# A helical minibinder for a Pseudomonas DUF4279 protein

The starting design is a 64-residue minibinder, two helices joined by a loop, with no reliable placement on its target, a DUF4279 domain-containing protein from Pseudomonas. All structures and binding outcomes here are computed predictions, not measurements.

Target sequence: MSFECTLEITANSSQNFSSSKFHVNLPKQYAYKENQKNGNISVSSNDFSFSSWPEFEKNTYDFLENLNFMSSEKELDALALRIAIYYDIEETVIFPFCFSNGLIKKAYEMKLSLEINGYPCSRES

Starting design: SEETQRRIAILRSAMEEIAAAIRKYQALAEAAGDDSDDYDTLIKHNKEAYRMLARRLQQVLAAL

Structure prediction before any mutation:
């Protein structure tokens, strides 16, 4: 059984935030969005599949490592990791959340709050 | 078959609940005005889930 996932880091920006400087450090595979009215930004991963929690954590850790520069950007605050997981409602779903100490430590060091949302779907077998 | 009818019912029930959630988040996004980002994200993902369920329901119905 596999799941589809998208990761996103959101942040509030200050008036001095420069999106052009930010893009210098942003890996090209990630999508950037900015709300022009309030200055909030988000950076999203590509969609990826996983079939085990260790596989999910590796992808997530790599995403956080690639965006480590966001945690030291003084014009950003209120960083949050948003995890969107799509699960198949036609199967019995026991979804074991088992965050490793390594991932928890990384999120803490980056000052991330964590949000996990599951979205019911149906996948072709 | 009885199994097929149960699948249809499950898919329709999930779609109805997602549609209700979308309406709820759309109202919250409107009330939040400039600060609607979190609700916009929830709407986006719920709409994607809805489309997946609708596509599957269409496949099940076409096989009858």
């Amino acid at each position: 059984m596999s799941f589809e996932c998208t990761l996103e880091i959101t942040a509030n920006s200050s008036q001095n935030f420069s999106s052009s400087k930010f893009h210098v450090n942003l890996p090209k595979q990630y999508a950037y969005k900015e709300n022009q009215k309030n200055g909030n930004i988000s950076v999203s991963s590509n969609d990826f599949s996983f079939s085990s929690w260790p596989e999910f954590e590796k992808n997530t850790y790599d995403f956080l490592e690639n965006l480590n520069f966001m945690s030291s950007e003084k014009e950003l605050d209120a960083l949050a990791l948003r995890i969107a997981i799509y699960y198949d409602i036609e199967e019995t779903v026991i979804f074991p959340f088992c965050f490793s100490n390594g991932l928890i430590k990384k999120a803490y060091e980056m000052k991330l709050s964590l949000e996990i949302n599951g979205y019911p779907c149906s996948r072709e077998s | 078959s009885e199994e097929t009818q149960r699948r249809i019912a499950i898919l329709r029930s999930a779609m109805e609940e997602i549609a209700a959630a979308i309406r709820k988040y759309q109202a919250l996004a409107e009330a939040a005005g400039d600060d609607s980002d979190d609700y916009d994200t929830l709407i986006k993902h719920n709409k994607e889930a809805y489309r997946m369920l609708a596509r599957r329901l269409q496949q099940v119905l076409a096989a009858l």

Each mutant is made from the best design so far, the incumbent, and compared with it. Mutated positions always belong to the binder.

## The middle of helix 2

The first mutant changes E to F at position 48 and A to W at position 49, neither of which has dependable contacts to begin with. For binding, is it an upgrade or a downgrade?

Prediction: A downgrade. The binder still has no settled placement, so contacts cannot explain the loss.

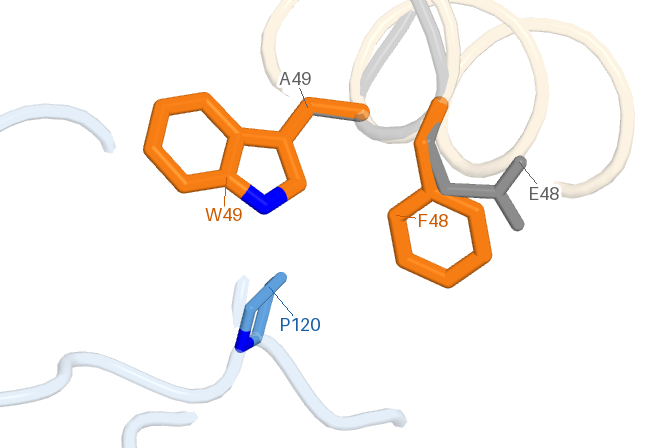
E to F at position 48 and A to W at position 49 near target P120, with old side chains gray, new ones orange and target residues blue. These views use one predicted model apiece and draw its polar contacts as dashes; the discussion ignores those that don't recur across predictions.

What verdict would you give E to K at position 48, which reverses the starting design's charge there?

Prediction: Favourable; binding goes up, and this mutant becomes the incumbent. The binder now docks in a defined way, with K48 forming salt bridges to target E4 and D47 and resting against target Y86. This acidic patch probably repels glutamate and welcomes lysine.

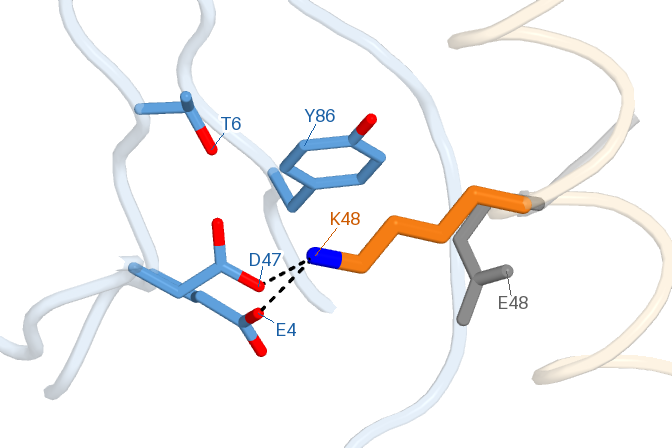
E to K at position 48, with target E4, T6, D47 and Y86.

K to R at position 48 keeps a positive charge beside target E4, D47 and Y86. Where does this mutant land relative to the incumbent?

Prediction: On par, so K48 stays. Arginine retains target D47 and Y86 but loses the bridge to E4, while binder I10 gains contact with target I89. Either basic side chain appears to serve.

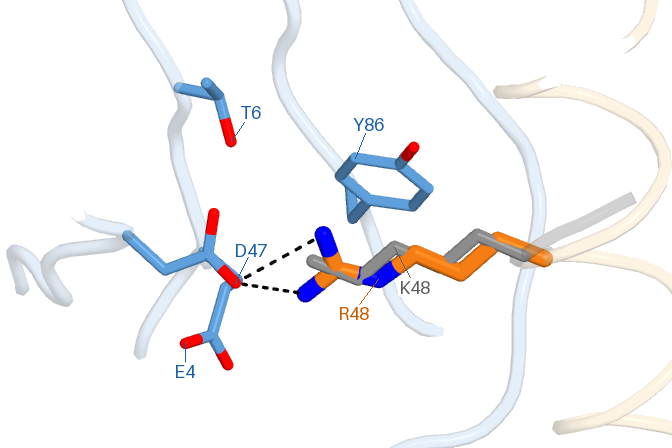
K to R at position 48, with target E4, T6, D47 and Y86.

## The helices and their connecting loop

In helix 1, binder R7 forms a salt bridge with target E90. How does binding shift, if at all, with R to L at position 7?

Prediction: It shifts sharply downward, and the binder can no longer be placed with confidence. Leucine cannot pair with a carboxylate, which suggests that the bridge is an anchor.

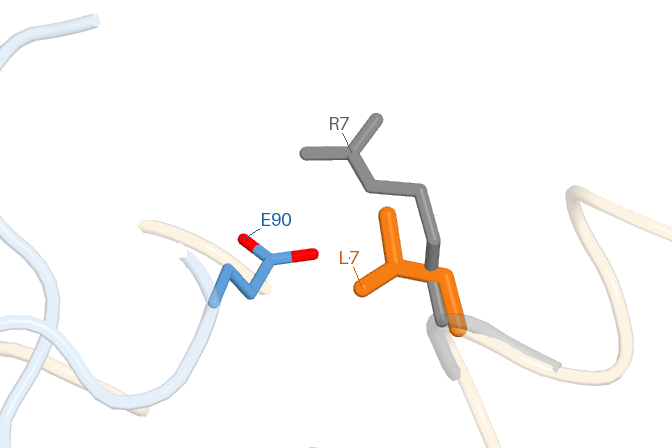
R to L at position 7, with target E90.

The next mutant combines H to F at position 45 with R to D at position 56, both in helix 2. H45 lies against target A84, Y86 and Y119, hydrogen bonding to Y86. R56 pairs with target D88 and E90, touches S122 and hydrogen bonds to the R123 backbone. Does the mutant hold on more tightly?

Prediction: Seemingly not; its grip loosens greatly, and its placement becomes uncertain. Phenylalanine lacks histidine's hydrogen-bonding groups, and aspartate brings negative charge to an acidic loop. Either could be responsible.

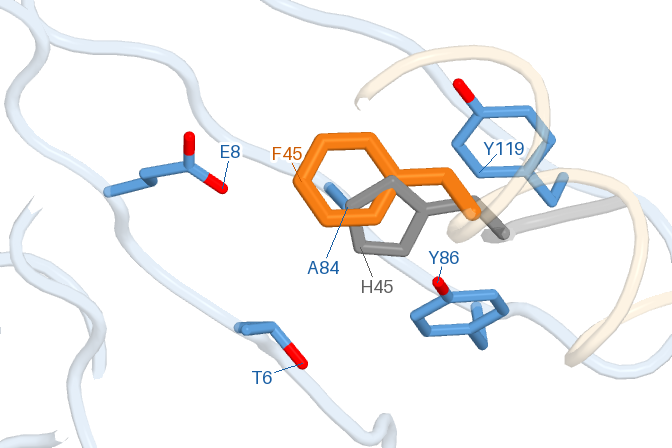
H to F at position 45, with target T6, E8, A84, Y86 and Y119.

In the binder's loop, D34 leans on target K37 and makes backbone hydrogen bonds to target N35 and N38. Is D to L at position 34 an upgrade or a downgrade?

Prediction: A downgrade, with no dependable docking. Aspartate may suit both the nearby lysine and the loop shape that lines up those bonds.

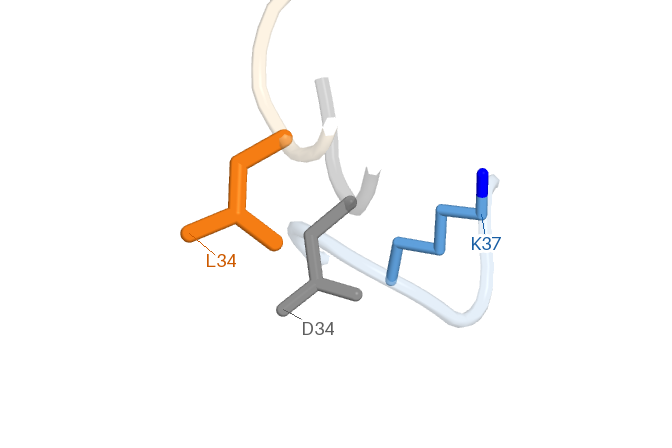
D to L at position 34, with target K37.

Binder K48 bridges to target E4 and D47 and touches Y86. What verdict would you give K to W at position 48?

Prediction: Unfavourable; binding goes down, and the complex is poorly defined. A bulky, neutral ring apparently cannot replace the charge pairing, even with a tyrosine nearby.

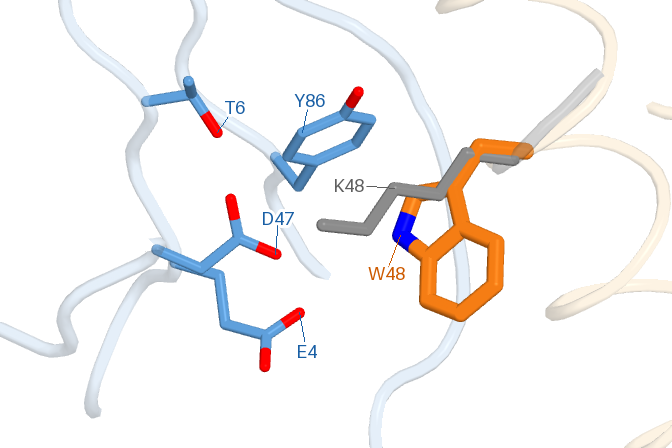
K to W at position 48, with target E4, T6, D47 and Y86.

R to F at position 7 and K to Y at position 48 replace the partner of target E90 and that of target E4 and D47. Where does this mutant land relative to the incumbent?

Prediction: Below it, without a trustworthy placement. Lost salt bridges are the likely cause, though the contacts do not explain why the drop is milder than with leucine at position 7 alone.

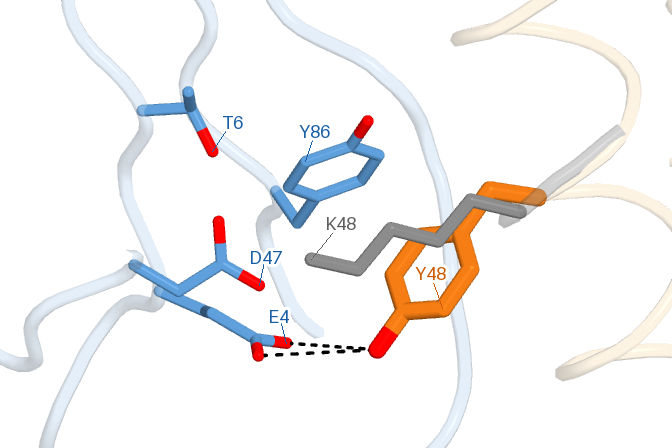
K to Y at position 48, with target E4, T6, D47 and Y86.

Binder D35, in the loop, hydrogen bonds to target N38, while binder L53, in helix 2, nestles against target I89, C121 and S122. How does binding shift, if at all, with D to G at position 35 and L to F at position 53?

Prediction: It shifts downward, and the docking becomes doubtful. Glycine may slacken the loop, or phenylalanine may crowd its neighbours; this mutant cannot separate the effects.

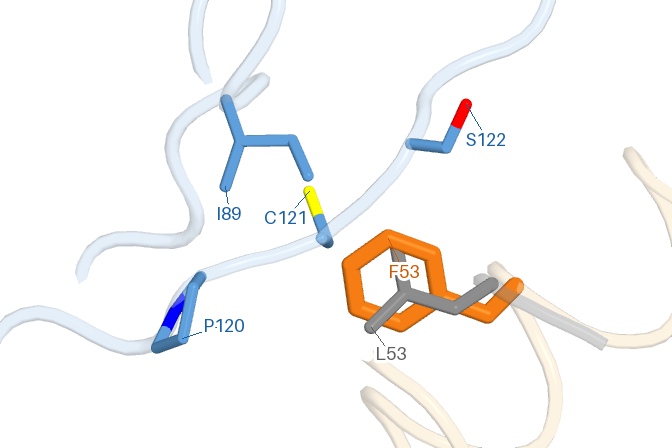
L to F at position 53, with target I89, P120, C121 and S122.

Early in helix 2, binder D37 hydrogen bonds to target N35, N38 and N40. Farther along, binder R56 pairs with target D88 and E90. With D to S at position 37 and R to E at position 56, does the binder hold on more tightly?

Prediction: Seemingly not; its grip is far looser, with no clear placement. Repulsion at position 56 is plausible, but the shorter serine may also forfeit hydrogen bonds.

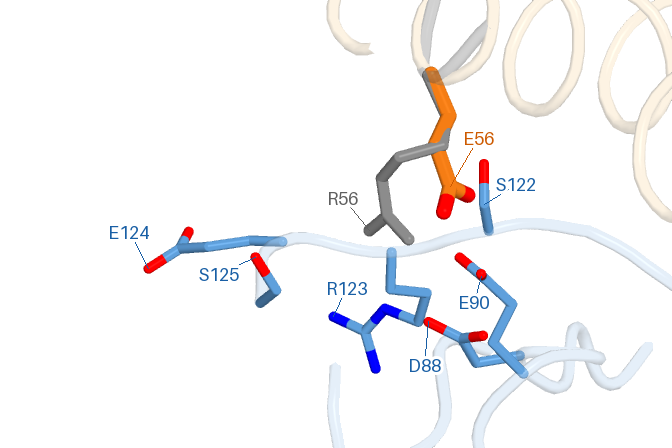
R to E at position 56, with target D88, E90 and S122 through S125.

## The target's strands and flanking loops

Binder H45 sits on the target's strands at A84, Y86 and Y119. Is H to E at position 45 an upgrade or a downgrade?

Prediction: Neither; a sideways move, and H45 stays. Glutamate bridges to target R82, touches A84 and Y119 and hydrogen bonds to Y119, but approaches the like-charged target E8. Binder I10 gains contact with target I89, while binder D38 and T41 lose their bonds to target R82, and binder D37 its bond to target N40. Gains and losses seem to cancel.

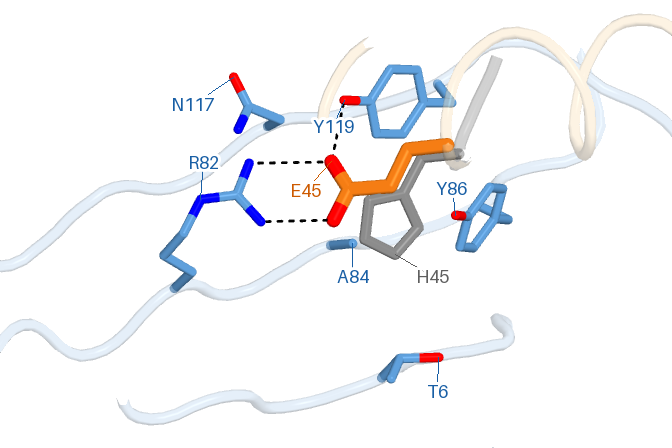
H to E at position 45, with target T6, R82, A84, Y86, N117 and Y119.

Binder L53 fits against target I89, C121 and S122. What verdict would you give L to Q at position 53?

Prediction: Strongly unfavourable; binding falls steeply, and no reliable complex emerges. Glutamine is similar in size but polar, so this spot probably needs a hydrophobic side chain.

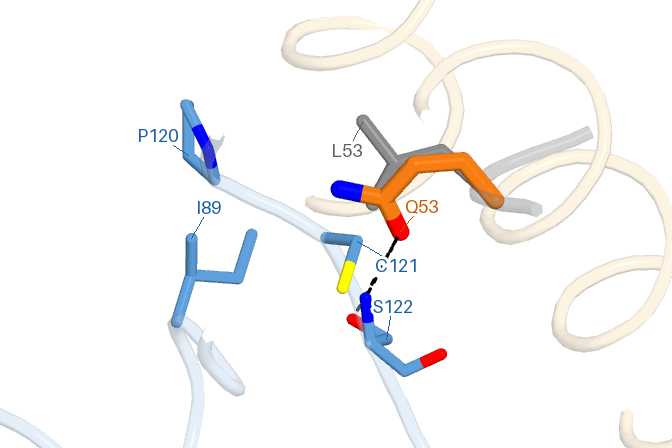
L to Q at position 53, with target I89, P120, C121 and S122.

D to L at position 35 replaces a hydrogen-bond partner of target N38. Where does this mutant land relative to the incumbent?

Prediction: Below it, with uncertain docking. Neither leucine nor the earlier glycine offers a side-chain hydrogen bond, which may be what this position needs.

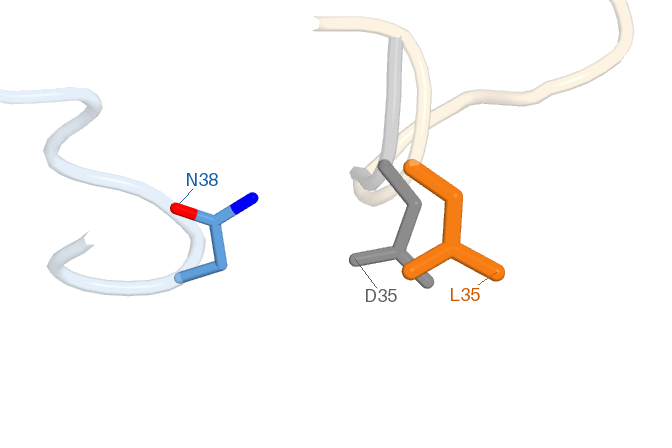
D to L at position 35, with target N38.

Binder R56 engages target D88, E90, S122 and the R123 backbone. How does binding shift, if at all, with R to Y at position 56?

Prediction: It shifts far downward, leaving the binder's position unresolved. Tyrosine can hydrogen bond, but that is apparently no substitute for positive charge.

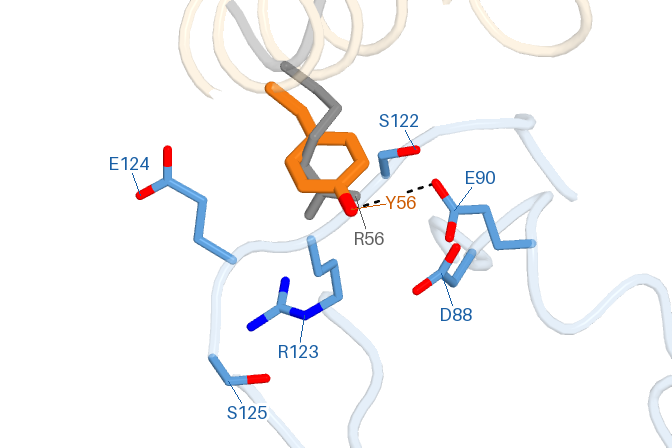
R to Y at position 56, with target D88, E90 and S122 through S125.

R to L at position 56 puts a compact hydrophobic side chain where arginine meets target D88 and E90. Does this mutant hold on more tightly?

Prediction: Seemingly not; its grip weakens severely, and no convincing placement remains. Acidic, aromatic and aliphatic replacements all accompany large losses, pointing to arginine's charge and reach.

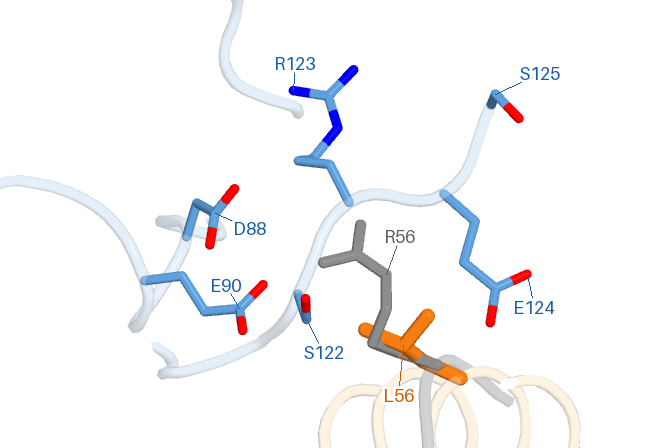
R to L at position 56, with target D88, E90 and S122 through S125.

## Around target Y119 and P120

In helix 2, binder L42 only grazes target Y119. Is L to Y at position 42 an upgrade or a downgrade?

Prediction: A large upgrade, and Y42 joins K48 in the incumbent. Tyrosine lies against target E115 and hydrogen bonds to it, while binder H45 gains a backbone hydrogen bond to target Y86. The longer, hydroxyl-tipped side chain probably reaches a polar surface that leucine cannot use.

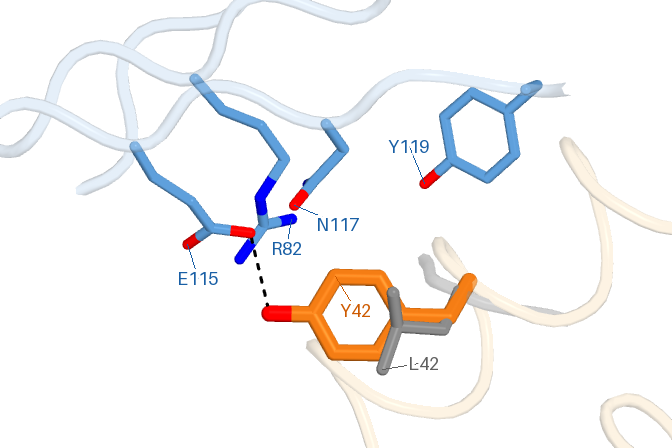
L to Y at position 42, with target R82, E115, N117 and Y119.

In helix 1, binder A14 just brushes target I89, while binder K48 still meets target E4, D47 and Y86. What verdict would you give A to T at position 14 together with K to R at position 48?

Prediction: Favourable; binding goes up, and both mutations are kept. T14 presses against target I89 and P120, and R48 retains target D47 and Y86 but not the bridge to E4. Arginine alone is neutral in the earlier background, so threonine's added packing is the likelier cause, though it is never tested separately.

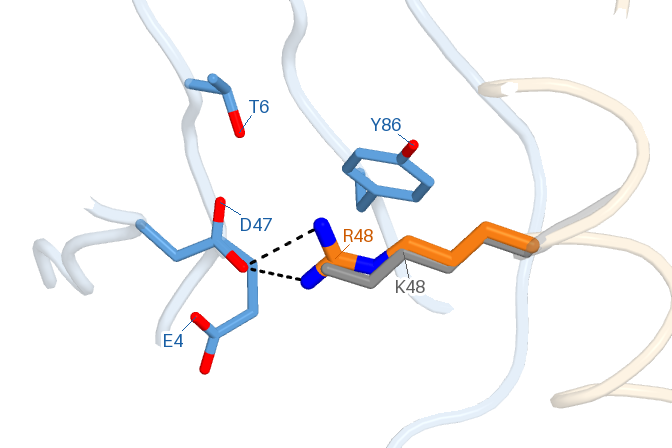
K to R at position 48, with target E4, T6, D47 and Y86.

## The whole interface

The best design overall carries A to T at position 14, L to Y at position 42 and E to R at position 48. It docks confidently and is predicted to bind far better than the start.

Final sequence: SEETQRRIAILRSTMEEIAAAIRKYQALAEAAGDDSDDYDTYIKHNKRAYRMLARRLQQVLAAL

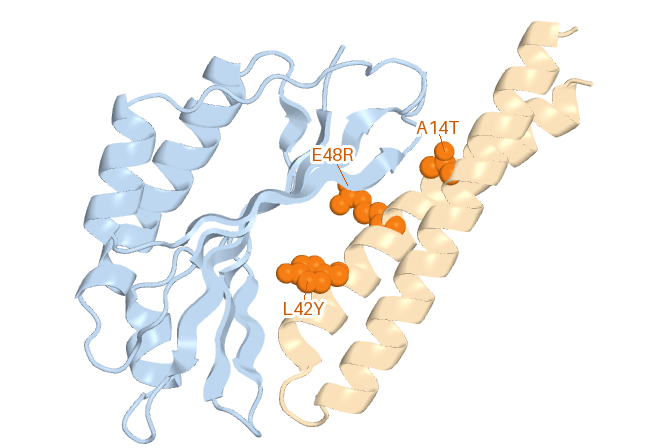
The final complex, with the target pale blue, the binder pale orange and side chains that differ from the start as orange spheres.

The predictions favour positive charge opposite the target's acidic patches: arginine at binder positions 7 and 56 for target E90, and lysine or arginine at position 48 for target D47. Around target I89, P120 and C121, they favour close packing from leucine at binder position 53 and probably threonine at 14. Tyrosine at binder position 42 suits target E115, and aspartates at binder positions 34, 35 and probably 37 suit the target's polar stretch from N35 to N40. Binder position 45 accepts histidine or glutamate.

The changes to avoid, as modelled, are removing the positive charge at binder positions 7, 48 or 56, putting polar glutamine at 53, and trading the loop's aspartates for leucine.